A site built largely from β-strands poses a mixed chemical problem. Hydrophobic side chains, charges and backbone groups lie close together, and a binder must make up for the water it displaces from each. Here the site belonged to a bacterial molybdopterin oxidoreductase, possibly a single domain of it, and its partner was an 86-residue minibinder. Every structure and effect below came from computational prediction of the interface, not from measurement.

Target: MYAFEGQGLERPVPLRPVIGYTVPRDKRAQLIYLRAGNATSELIYLLLTRDGQPMRYFPIGAKAAIHVPLVIVEDIPPESMLELSVGAPEGVRGLATIDIGLAEI

Starting binder: PMTLEEVKQLVRDTAAKYGAEAREFDQVIEEKDGEIAIVAFLQLKDGRYLEVFARTNRKHLVLFTFLFDSKGNLLEHTVEKEAFNN

The two are predicted to dock like this:
């Protein structure tokens, strides 16, 4: 379970605890899927970044869950830093479930 | 405020600027309070990738575009925001 407090749908914020992953220096990574649930009564989105640059947005409806196959990139280079953040309406306190599948190759 | 079909058409028009046809959408969400979110993730004819993310409510529309090379490196992104009057 991950907690957040929204600062506006245009201002994504970190989750608590932070969701981050750095690809090991001797590996490459391949994203396989994202599964997530939104426990709030508001539309939210997750933002995946690589080295601070947006990679993909994932909207999640109120009280809904998503399962997204990830085919947007081939391999993610060694030492790339992946992070997830959340966009939610200002003042919305909430919880999300998040499961990211990846393979190190 | 925009209808679901208007947001879908905006995504199609945005994709067409890059020579892509958004026949289907990766995610479509419509909430009963008028919030809409649509994602299209498309491969272009030249092998590059495009993501279009549109979200709207009664007050504004935000349109994100992301253009990637064939290896997934970000080449370009834009964010356009439009407020609805009245």
């Amino acid at each position: 379970m991950y907690a957040f407090e929204g600062q506006g749908l245009e201002r994504p914020v970190p989750l608590r605890p932070v969701i981050g992953y750095t690809v090991p220096r001797d590996k490459r990574a391949q994203l396989i899927y994202l599964r997530a649930g939104n426990a709030t009564s508001e539309l939210i989105y997750l933002l995946l970044t690589r080295d601070g640059q947006p990679m993909r947005y994932f909207p999640i409806g109120a009280k809904a869950a998503i399962h997204v196959p990830l085919v947007i990139v081939e391999d993610i280079p060694p030492e790339s830093m992946l992070e997830l953040s959340v966009g939610a309406p200002e003042g919305v306190r909430g919880l999300a479930t998040i499961d990211i599948g990846l393979a190190e190759i | 405020p925009m209808t679901l079909e208007e947001v879908k058409q905006l995504v199609r028009d945005t994709a067409a600027k890059y020579g892509a046809e958004a026949r289907e959408f990766d995610q479509v969400i419509e909430e009963k309070d008028g919030e809409i979110a649509i994602v299209a993730f498309l491969q272009l004819k030249d092998g590059r990738y495009l993501e279009v993310f549109a979200r709207t409510n009664r007050k504004h529309l935000v349109l994100f575009t992301f253009l990637f090379d064939s290896k997934g490196n970000l080449l370009e992104h834009t964010v356009e925001k439009e407020a609805f009057n009245n």

Each variant was made from the best design up to that point, called the template.

The R55I variant's predicted affinity for the target increased, and it became the template. On the binder's third strand, Arg55 had touched target Leu9, whereas isoleucine reached both Leu9 and Leu43. Binder Val62 also gained contact with target Leu9 and Glu10, and binder Phe64 with target Tyr45. A branched hydrocarbon probably suited these leucines better than a long, charged side chain.

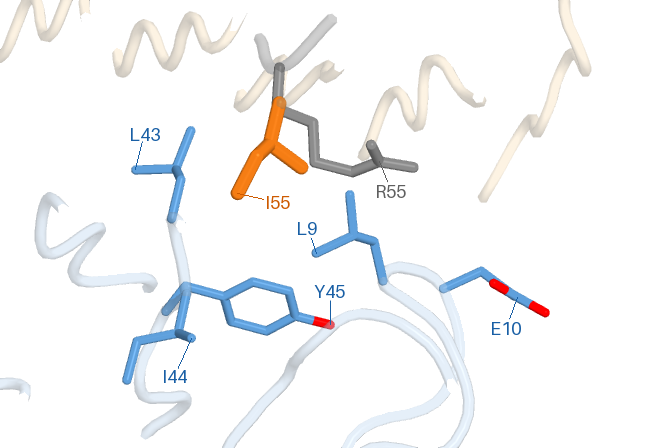
R55I is shown with the old side chain in gray, the new one in orange, and target Leu9, Glu10, Leu43, Ile44 and Tyr45 in blue. In every panel, a dashed line is a polar contact in that particular model; only those that persist from model to model count as bonds in the text.

The V39W mutant was expected to bind much as the template did, and was set aside. On the second strand, valine had rested against target Pro59, while tryptophan met Arg56 and Tyr57 instead. Losses elsewhere may have offset this: binder Ile29 and Ala37 left target Leu43, and binder Glu51 lost its hydrogen bond to the target's Tyr57 backbone.

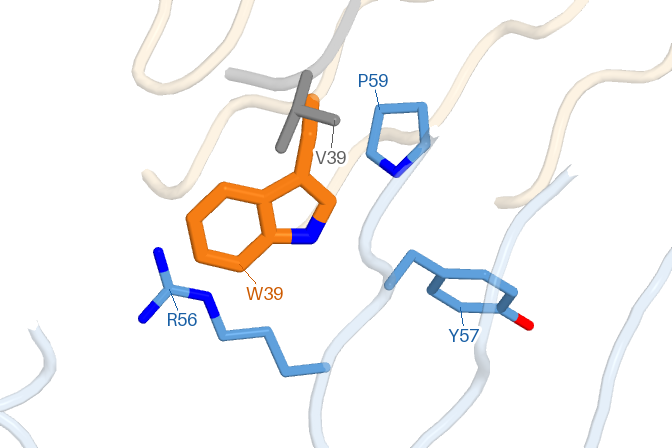
V39W is shown with target Arg56, Tyr57 and Pro59.

With the template as the baseline, E31Q plus F64H lowered predicted affinity. On the first strand, Gln31 kept contact with target Gly61 and added a hydrogen bond to the Ala62 backbone. On the fourth, Phe64 had spanned target Glu10, Tyr45 and Tyr57, but histidine retained only Tyr57, with a hydrogen bond. Lost aromatic coverage could explain the decline, although the changes were not separated.

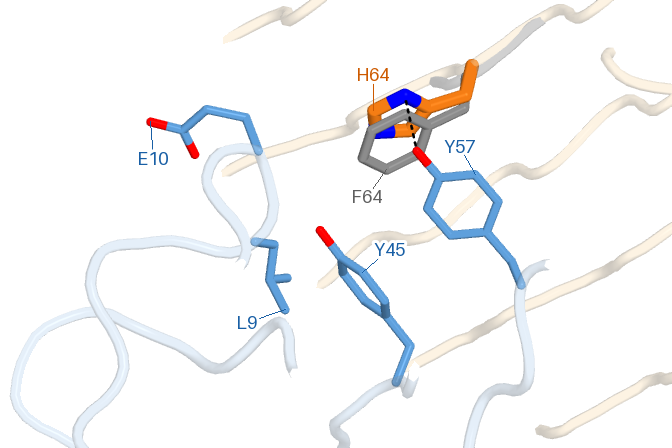
F64H is shown with target Leu9, Glu10, Tyr45 and Tyr57.

The E35S and F68H variant's modelled grip was far tighter than before, and both changes were carried forward. Serine on the second strand preserved contact with target Leu43 while removing a negative charge near target Glu42, though binder Asp33 now lay near that glutamate. Histidine on the fourth stayed against target Met55 and added a hydrogen bond to the Pro54 backbone. Binder Glu51 gained a salt bridge to target Arg56, and binder Gly72 a backbone hydrogen bond to target Arg50. Either change, or both, could have been responsible.

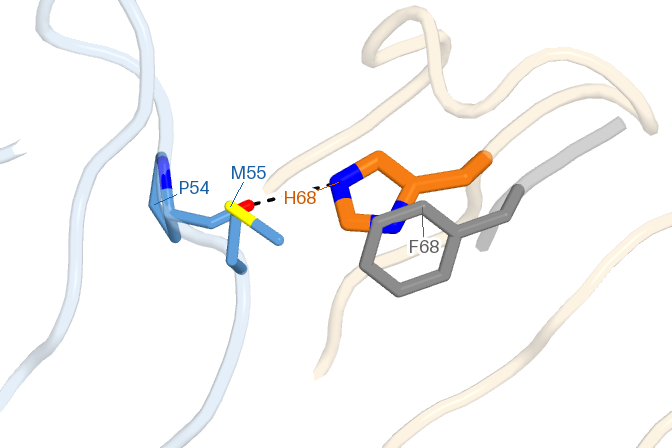
F68H is shown with target Pro54 and Met55.

The F66D variant's computed affinity increased greatly, making it the next template. Phenylalanine on the fourth strand had lain against target Pro54, Met55 and Tyr57. Aspartate touched only Tyr57, but hydrogen-bonded to it. A carboxylate is a good acceptor for a tyrosine hydroxyl, which may explain the gain, even though binder His68 lost contact with target Met55 and binder His77 gave up its own bond to target Tyr57.

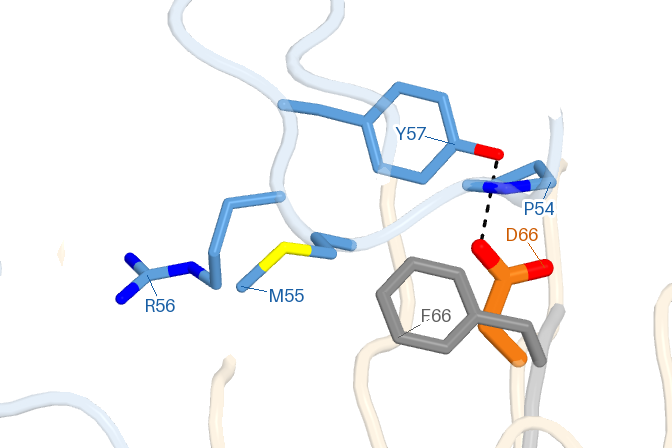
F66D is shown with target Pro54, Met55, Arg56 and Tyr57.

The K71S mutant was predicted to bind about as avidly as the template, which stayed in place. Lysine and serine in this binder loop both only grazed target Arg50 and Glu74, so there seemed little to lose.

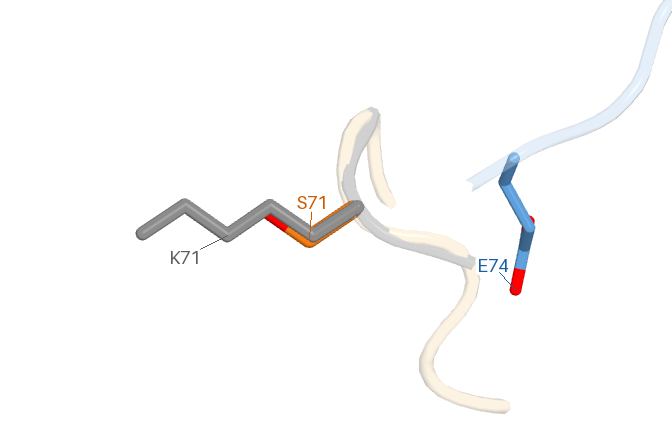
K71S is shown with target Glu74.

Relative to the template, I55V kept predicted affinity at baseline, and isoleucine was retained. Valine held on to target Leu9 but fell short of Leu43, which binder Glu31 now touched. The earlier benefit at binder position 55 may therefore have owed more to replacing arginine with a compact hydrophobic residue than to reaching that second leucine.

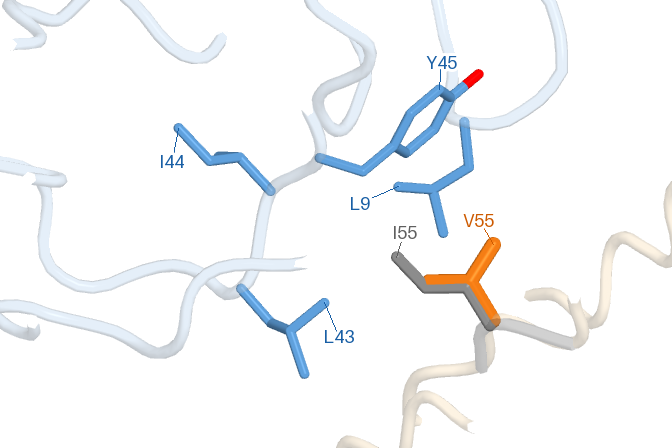
I55V is shown with target Leu9, Leu43, Ile44 and Tyr45.

The K71R variant's modelled grip was no tighter or looser than before. Like lysine, arginine merely brushed target Arg50 and Glu74. An opposite charge in the neighbourhood did not guarantee a salt bridge.

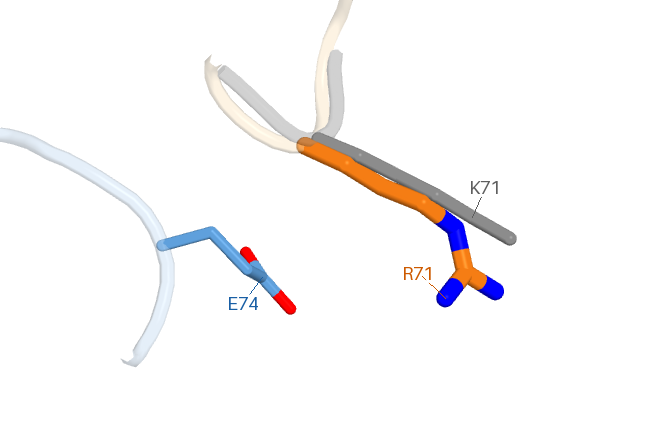
K71R is shown with target Glu74.

The I29Y and G72M variant's predicted affinity was maintained, and neither change was kept. First-strand Ile29 had touched target Leu43, Pro59 and Ile60; tyrosine kept only Pro59, hydrogen-bonding to its backbone. In the binder loop, Met72 preserved the backbone bond to target Arg50 and reached Glu74. Binder Tyr49 gained a hydrogen bond to target Glu74, while binder His68 lost its bond to target Pro54. These trades apparently balanced.

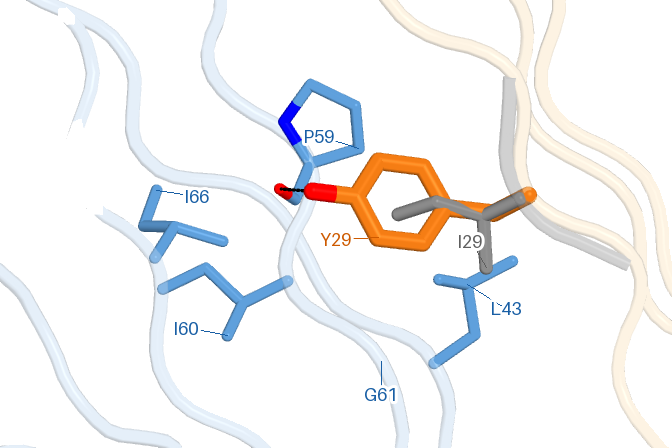
I29Y is shown with target Leu43, Pro59, Ile60, Gly61 and Ile66.

The V39M mutant was expected to bind just about as the template did. Methionine exchanged target Pro59 for Arg56, while binder Phe41 lost contact with that arginine. As with tryptophan, added bulk seemed only to redistribute contacts.

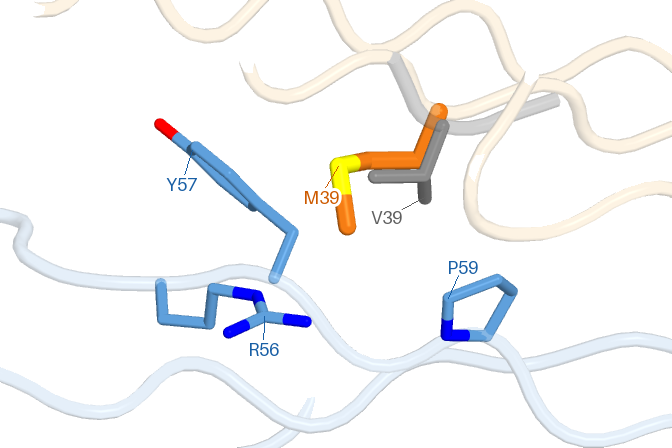
V39M is shown with target Arg56, Tyr57 and Pro59.

Against the template, E31N with F41L left computed affinity at baseline. Asparagine kept the hydrogen bond to the target's Ala62 backbone but lost Gly61, and leucine on the second strand met target Arg56 as phenylalanine had. Binder Ile29 slipped off target Leu43 without evident net cost.

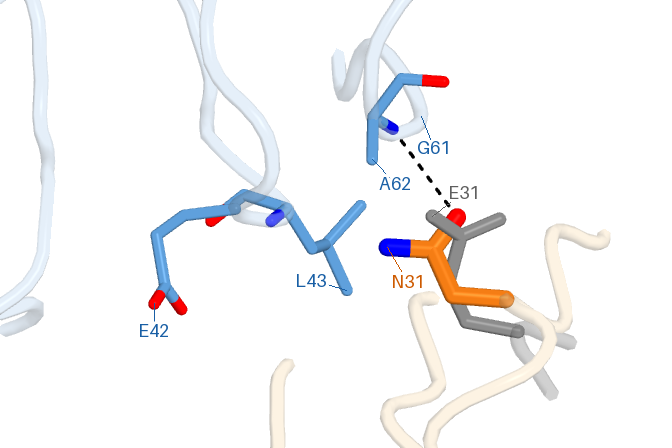
E31N is shown with target Glu42, Leu43, Gly61 and Ala62.

The S70E variant's predicted grip was essentially unchanged. Serine in the binder loop had scarcely reached target Glu74, and glutamate made no lasting contact, presumably leaving its charge in water.

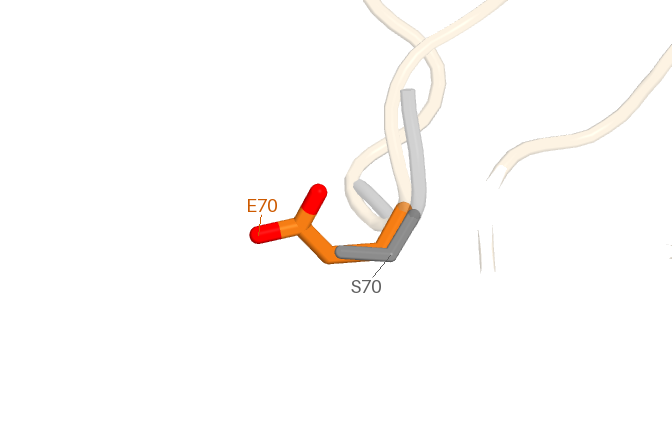
S70E is shown, with no target residue near enough to draw.

The R58K variant's computed affinity was maintained. Neither residue at this binder loop position engaged the target consistently, and the positive charge was conserved.

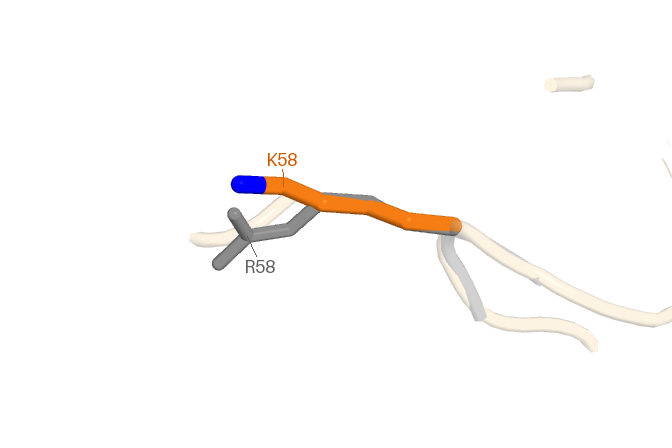
R58K is shown, with no target residue near enough to draw.

The A37D mutant was expected to bind far less avidly than the template. On the second strand, alanine had nestled against target Leu43 and Pro59. The variant could not be placed reliably on the target, so its contacts were unknown, but burying a carboxylate against those nonpolar side chains would probably be costly.

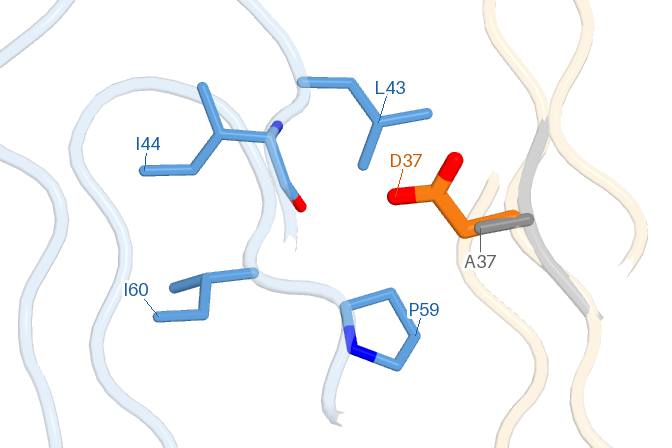
A37D is laid onto the earlier design's pose, with target Leu43, Ile44, Pro59 and Ile60.

With the template as the baseline, A37L plus F41L sharply lowered predicted affinity. Binder Leu37 still met target Leu43 and Pro59, but binder Leu41 only skimmed target Arg56 and Ile72. Binder Ile29 and Ile55 both lost target Leu43, and binder Glu31 moved onto it from target Gly61. Because F41L had been tolerated alongside E31N, crowding by the larger residue at binder position 37 was a plausible cause, though it was not isolated.

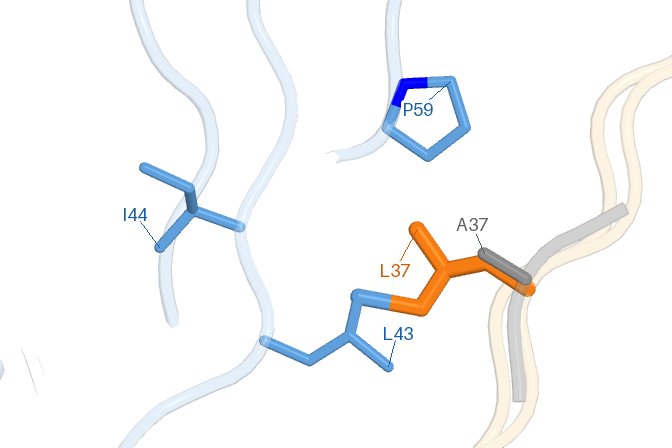
A37L is shown with target Leu43, Ile44 and Pro59.

The I29F and F53T variant's modelled grip was looser than before. Binder Phe29 kept target Pro59 but traded Leu43 and Ile60 for Ile66. On the third strand, Phe53 had bridged target Tyr45, Tyr57 and Pro59, whereas threonine reached only Tyr57. Binder Ile55 also shifted from target Leu43 to Tyr45. Poorer hydrophobic packing from either change could account for the loss.

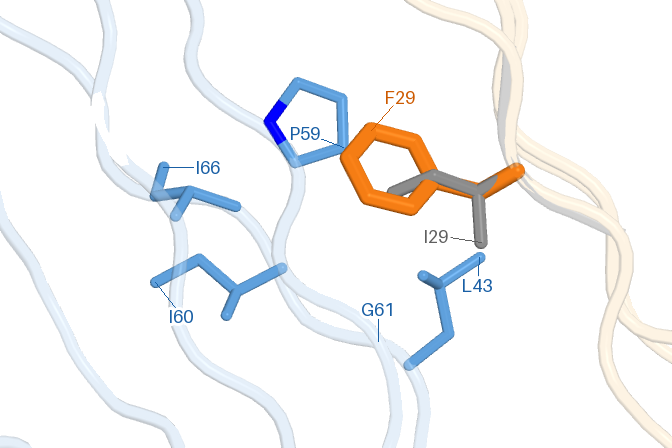
I29F is shown with target Leu43, Pro59, Ile60, Gly61 and Ile66.

The best design overall carried E35S, R55I, F66D and F68H. Its interface was modelled with confidence, and it was predicted to bind far better than the starting binder.

Final binder: PMTLEEVKQLVRDTAAKYGAEAREFDQVIEEKDGSIAIVAFLQLKDGRYLEVFAITNRKHLVLFTDLHDSKGNLLEHTVEKEAFNN

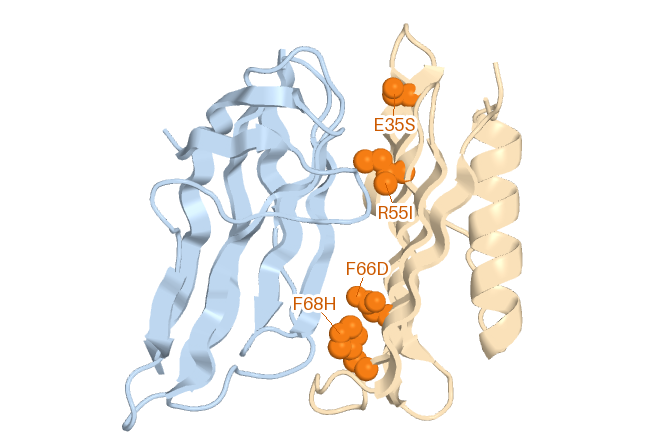
The whole final complex is shown with the target in pale blue, the binder in pale orange, and side chains that differ from the start as orange spheres.

The predictions favored a closely fitted hydrophobic centre, with binder Ile29, Ala37, Phe53 and Phe64 covering target Leu43, Tyr45, Tyr57 and Pro59, and isoleucine or valine at binder position 55 against target Leu9. Beside it they favored polar partners: binder Asp66 for target Tyr57, binder Glu51 for target Arg56 and, judged only as a pair, uncharged Ser35 with hydrogen-bonding His68 on the binder. Binder position 39 accepted larger side chains without benefit, and loop positions 58, 70 and 71 were indifferent to the changes tried. The features to avoid were a negative charge at binder position 37 and, on the less certain evidence of paired changes, extra bulk there or smaller, more polar replacements for binder Phe53 and Phe64.